# A minibinder on the strands of an MRH domain

The surface in question is a stretch of β-strands and adjoining loops on an MRH domain of the human cation-independent mannose-6-phosphate receptor. Its partner is an 87-residue minibinder. All structures and binding effects here are computed, and none was measured in a laboratory.

Target sequence: KTCSLSGEQQDVSIDLTPLAQSGGSSYISDGKEYLFYLNVCGETEIQFCNKKQAAVCQVKKSDTSQVKAAGRYHNQTLRYSDGDLTLIYFGGDECSSGFQRMSVINFECNKTAGNDGKGTPVFTGEVDCTYFFTWDTEYACVK

Starting binder: MTPEQRADLAILALRAVREGGPVPFSLPPSPDGPGAEFEISREGGPFIIRFPESKVTVTDEADLDRLPPEEREVARVLLEILRRVRR

Predicted complex (target, then binder):
């Protein structure tokens, strides 16, 4: 799966590949009841998330045996519109409502982001198994 | 509703919360569901969702029965998202 976006109609070029984590590493976002493990350009490789095929993996803080795919790597949409870069991972584990979990990541351009320009995703909220994150990073800056 | 349509609604809801003003949107149709046109705004209180084609204004779940089925699902999802997301 690509984590790049370029097109003549948009006249923009975005490549999120530098954000990819490997070797059992992932980004971590702290939620109210949960920790979220995130990757781009690959699945989360954290042991808790083994066999989930998740790009966003939700682990309950009070009971780490409760692990859910909050969006699977192979179910994604990357979009750029009017300066908004959004990555959506969907098709995760089902909620009690029958809705499949999904995560919406809003990237913001930040040329001075920490973590060697990569920044870190920040959990901003959840609505009925849709999980929202913001992520300031230099790799969201269009050329 | 498809996962892509729900993702589009989530993006729009986040923009509406951030901007606070009227945000019009045209949800395109998909193989699994028809599209919809609506506007989200905040008029001194809770968010309001207007559907110009059906001429229904939605502020809570009690209003959902006034919508045709295709707009009802869109409105239900938006209400859930807007209720949880804050400025």
């Amino acid at each position: 799966k690509t984590c790049s976006l370029s097109g003549e109609q948009q006249d923009v070029s975005i490549d999120l590949t530098p954000l990819a984590q490997s070797g059992g590493s992932s980004y971590i976002s702290d939620g109210k009841e949960y920790l979220f493990y995130l990757n781009v350009c690959g699945e989360t490789e954290i042991q808790f998330c083994n066999k989930k095929q998740a790009a966003v993996c939700q682990v309950k803080k009070s009971d780490t045996s409760q692990v859910k795919a909050a969006g699977r790597y192979h179910n994604q949409t990357l979009r750029y519109s009017d300066g908004d870069l959004t990555l959506i991972y969907f098709g995760g584990d089902e909620c009690s409502s029958g809705f499949q979990r999904m995560s919406v990541i809003n990237f913001e351009c930040n040329k001075t982001a920490g973590n060697d320009g990569k920044g870190t995703p920040v959990f901003t909220g959840e609505v009925d198994c849709t999980y929202f994150f913001t992520w300031d990073t230099e790799y969201a800056c269009v050329k | 509703m498809t996962p892509e349509q729900r993702a589009d609604l989530a993006i729009l809801a986040l923009r509406a919360v951030r901007e606070g003003g009227p945000v019009p949107f045209s949800l395109p149709p998909s193989p699994d569901g028809p599209g919809a046109e609506f506007e989200i705004s905040r008029e001194g209180g809770p968010f309001i969702i207007r559907f110009p084609e059906s001429k229904v204004t939605v502020t809570d779940e009690a209003d959902l029965d006034r919508l045709p089925p295709e707009e009802r699902e869109v409105a239900r999802v938006l209400l859930e998202i807007l209720r949880r997301v804050r400025r």

Each step alters the working design, meaning the best so far. The starting binder cannot be placed reliably on the target.

## The binder's helices

Step 1. We need a binder at least as good as the working design. Does R18N clear that bar?

Prediction: It only matches it, faring just as poorly. A long, positive side chain in helix 1 becomes a short, neutral amide. Neither version settles on the target, so there are no contacts to interpret, and R18 stays.

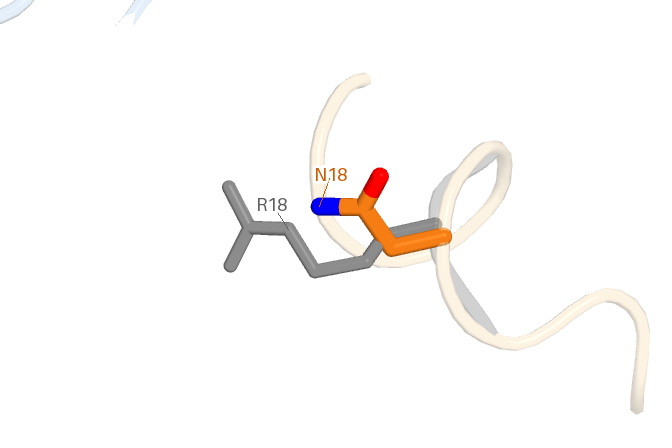
R18N, with the old binder overlaid on the new pose and no target residue near enough to draw; close-ups show old side chains gray, new ones orange and target residues blue. Only one of the repeated predictions is pictured each time, with dashes for its possible hydrogen bonds; only those that persist from model to model count as bonds in the text.

Step 2. Is binding lower or higher after E4D, D8E and R15L in helix 1, with P28Q in a loop?

Prediction: Neither; it is equally poor. Resizing the acids, trading a charge for leucine and freeing the loop of a proline still leave the placement uncertain. None is kept.

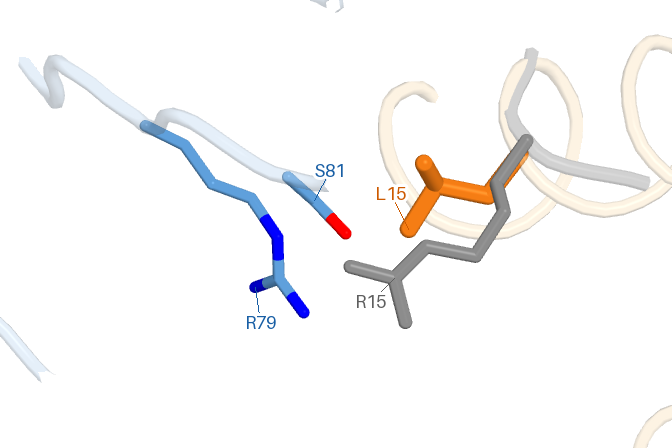
R15L beside target R79 and S81, with the old binder overlaid on the new pose.

Step 3. How does A7Y affect the favourability of binding?

Prediction: It is unaffected. The aromatic ring offers more surface on helix 1, but no dependable interface emerges, and A7 stays.

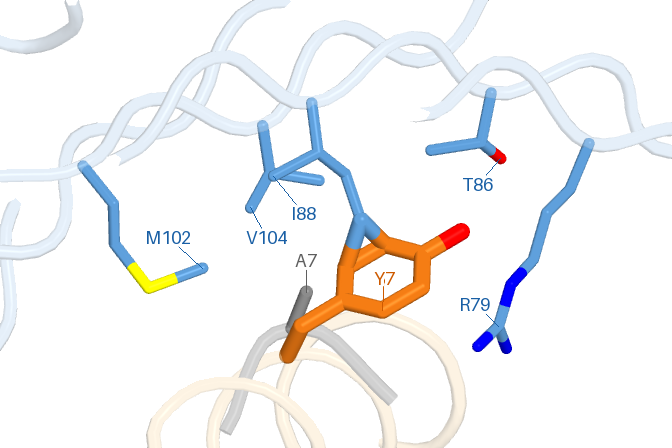
A7Y with target R79, T86, I88, M102 and V104.

Step 4. Does R84V, in helix 3, outperform the working design?

Prediction: Yes, by a wide margin. The binder now has a defined position, with its V84 against target G125, V127 and F132. This patch is nonpolar, so a compact hydrophobe probably fits where arginine's charge would be costly to bury. R84V is carried forward.

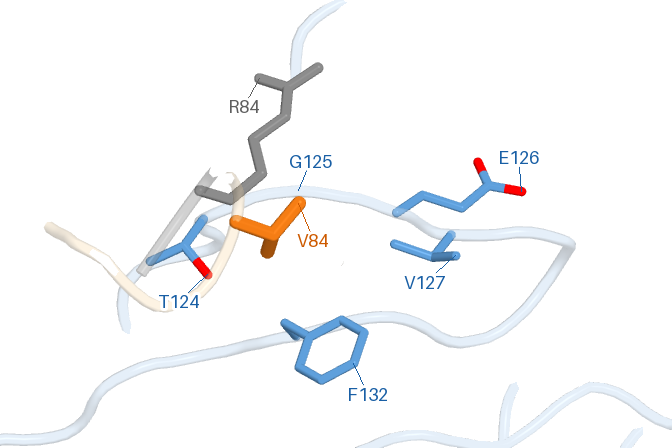
R84V with target T124, G125, E126, V127 and F132, the old binder overlaid on the new pose.

## Around target F99 and D128

Step 5. Does a variant with P3A, R6I, R76T and V85A at least equal the working design?

Prediction: No, it falls far short and loses its defined position. Beforehand, binder P3 rests on target F90 and F99. Binder R6 lies along target F99, M102 and T130, hydrogen-bonding to T130 and the backbone of V127 and D128. From helix 3, binder R76 makes a salt bridge with target D128, while binder loop residue V85 covers target F132. No single substitution can take the blame, and all are dropped.

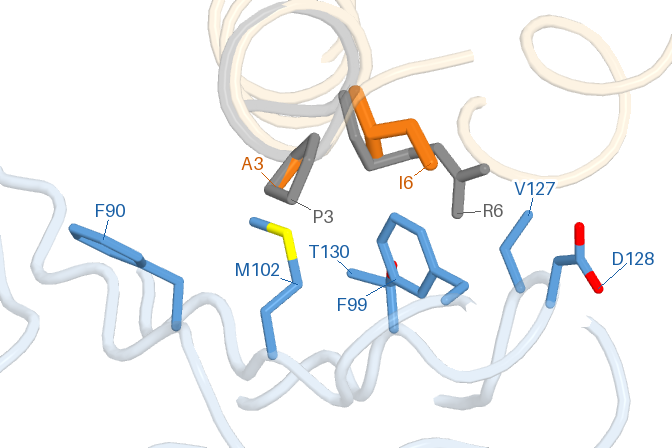
R6I and P3A with target F90, F99, M102, V127, D128 and T130.

Step 6. Is binding lower or higher after P3M, at the start of helix 1?

Prediction: Lower. Methionine keeps target F90 but exchanges F99 for M102, and binder A7 leaves target I88 and F90. Binder R15 and R18 gain contacts around target S81 to D84, apparently without compensating. The longer side chain may shift the helix. P3 stays.

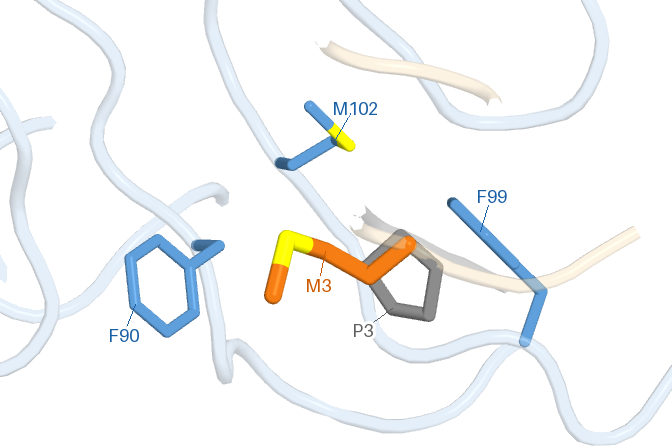
P3M with target F90, F99 and M102.

Step 7. How does R6I alone affect the favourability of binding?

Prediction: It is essentially unaffected. Isoleucine retains target M102 and T130 but gives up F99 and arginine's hydrogen bonds. Helix 1 also loses contacts with target I88 and D84, while binder R86 gains target T134 and a salt bridge to D136. These changes may balance. R6I is not kept, and by itself it cannot explain step 5.

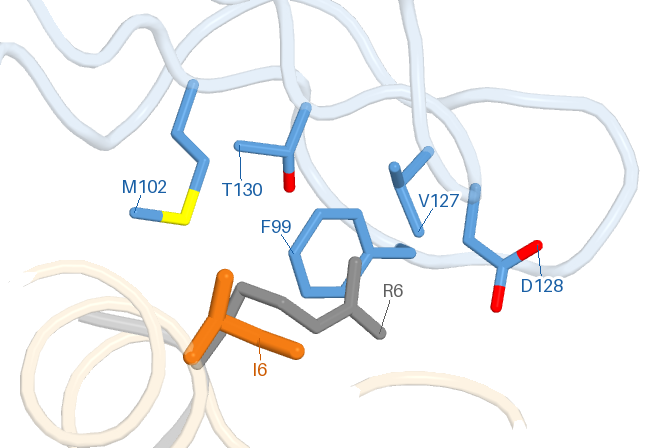
R6I with target F99, M102, V127, D128 and T130.

Step 8. Does E4W, in helix 1, outperform the working design?

Prediction: No, they perform alike. Glutamate only grazes target F90, whereas tryptophan lies against T77 and F90. Binder R18 also gains a hydrogen bond to target G83, and binder R87 a salt bridge to target D84. The contacts do not explain why nothing improves. E4 stays.

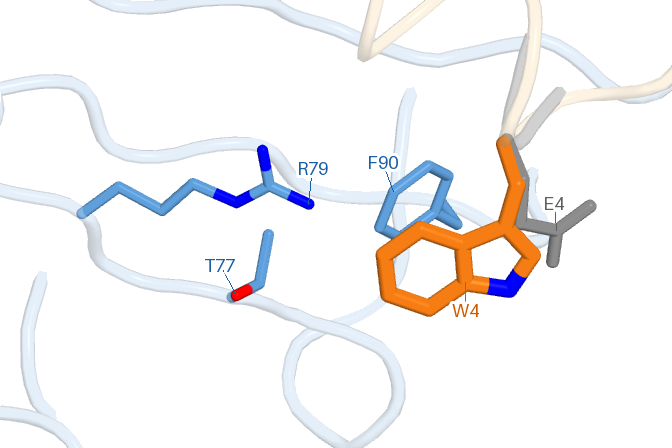
E4W with target T77, R79 and F90.

## Around target R79 and T86

Step 9. We again want at least the working design's binding. Does L14R, in helix 1, deliver it?

Prediction: Yes, and slightly surpasses it. Leucine touches only target N106. Arginine keeps that contact, forms salt bridges with target D84 and E108, and hydrogen-bonds to T86 and the backbone of L85 and F107. A long, positive side chain appears to suit this acidic site, though the cost of shedding water may limit the gain. L14R is carried forward.

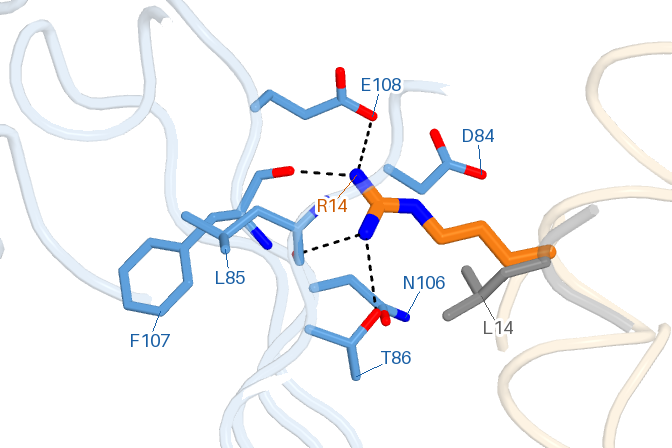
L14R with target D84, L85, T86, N106, F107 and E108.

Step 10. Is binding lower or higher after I11H, a helical turn earlier?

Prediction: Lower. Isoleucine sits on target R79, T86 and I88. Histidine keeps R79 but moves to target S81 and D82, hydrogen-bonding to D82. Among other shifts, binder P3 and A7 lose target F90. In this setting, the polar contact may not repay the lost packing. I11 stays.

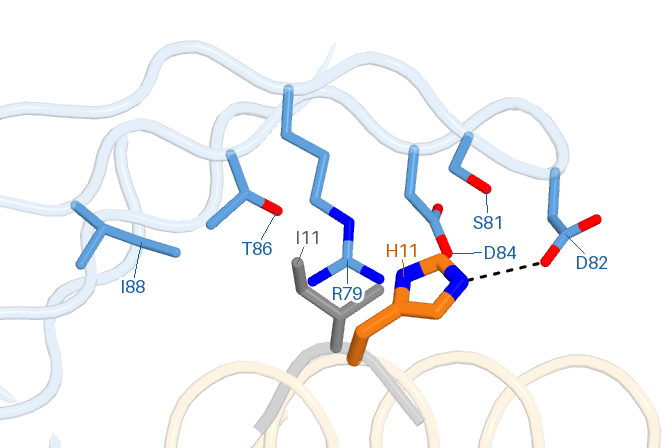
I11H with target R79, S81, D82, D84, T86 and I88.

Step 11. How do T2S, I11H, G33Q and I81M together affect the favourability of binding?

Prediction: It goes up slightly. Binder H11 now lies against target R79 and T86, lacking isoleucine's contact with I88 but hydrogen-bonding to R79. In helix 3, binder M81 covers target V127 and F132, as isoleucine does. In the binder's loops, position 2 still only brushes target F99, and position 33 still makes no lasting contact.

Binder P3 and A7 again lose target F90, so that loss alone seems insufficient to explain step 10. The accompanying substitutions apparently offset or accommodate histidine, but none is isolated. All four are carried forward.

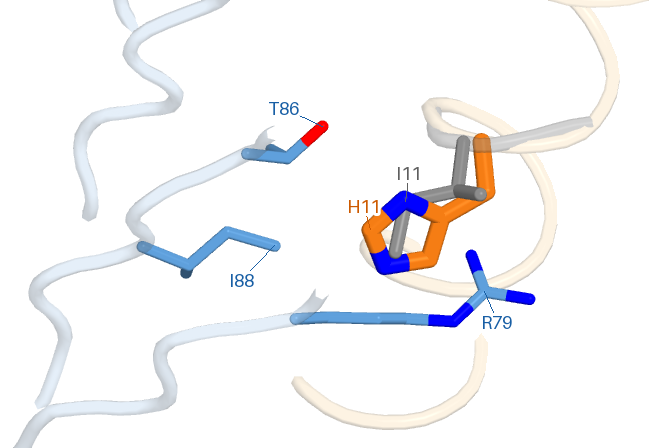
I11H with target R79, T86 and I88.

## Target M102 and the wider strand surface

Step 12. Does R6V outperform the working design?

Prediction: No, they perform alike. Valine contacts target F99, M102 and T130 without arginine's hydrogen bonds. Binder H11 shifts toward target S81 and D82, and binder D8 gains a salt bridge with target R79. Nonpolar contact may be enough at position 6. R6 stays.

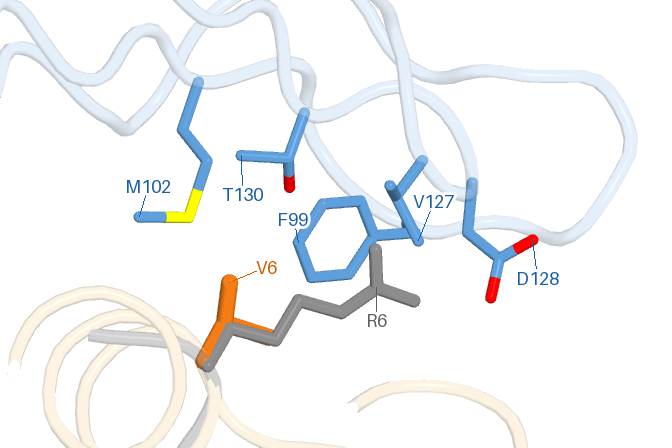
R6V with target F99, M102, V127, D128 and T130.

Step 13. Does R6I meet the bar set by the current working design?

Prediction: Yes, it roughly matches it. Isoleucine also covers target F99, M102 and T130, while binder H11 loses target R79 and the backbone of binder A7 gains it. As in steps 7 and 12, the hydrogen bonds of binder R6 look dispensable. With no gain, R6 stays.

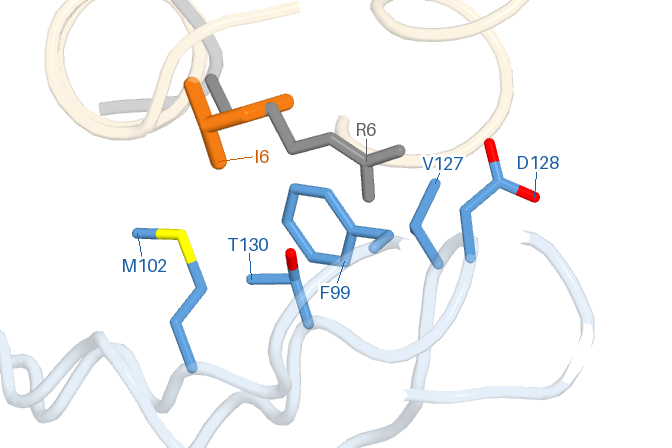
R6I beside target F99, M102, V127, D128 and T130.

Step 14. Is binding lower or higher after R14V, R18Y, V77Y and V85Y?

Prediction: Far lower, with no reliable placement left. In the working design, binder R14 and R18 both form salt bridges with target D84 and E108. Binder V77, in helix 3, skims target V127 and D128, and binder V85 rests on target F132. Lost charge pairing, crowding by tyrosines, or both could be responsible. None is kept.

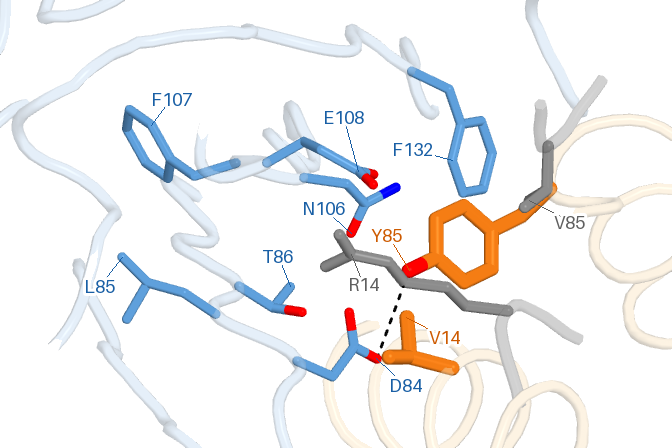
R14V and V85Y with target D84, L85, T86, N106, F107, E108 and F132.

## The whole interface

The best design comes from step 11 and carries T2S, I11H, L14R, G33Q, I81M and R84V. It is predicted to bind far better than the start, with a confidently modelled interface.

Final binder: MSPEQRADLAHLARRAVREGGPVPFSLPPSPDQPGAEFEISREGGPFIIRFPESKVTVTDEADLDRLPPEEREVARVLLEMLRVVRR

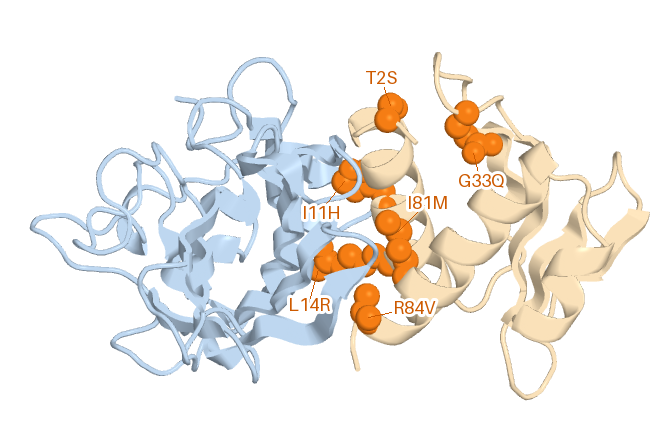
The final complex, with the target pale blue, the binder pale orange and side chains that differ from the start as orange spheres.

What does this target want from a binder? The predictions favour nonpolar cover over target G125, V127 and F132. A compact hydrophobe at binder position 84 gives the clearest gain, and binder A10, M81 and V85 also meet F132. They favour positive charge facing target D84 and E108, supplied by binder R14 and R18, although introducing R14 helps only slightly. Binder R76 pairs with target D128 but is never tested alone.

Binder position 6 accepts arginine, isoleucine or valine against target M102. Position 3 prefers proline to methionine, and position 11 prefers isoleucine to histidine when changed alone. The predictions argue against arginine at binder position 84, against changing positions 3, 6, 76 and 85 together to smaller residues, and against removing the arginines at 14 and 18 while adding bulk at 77 and 85.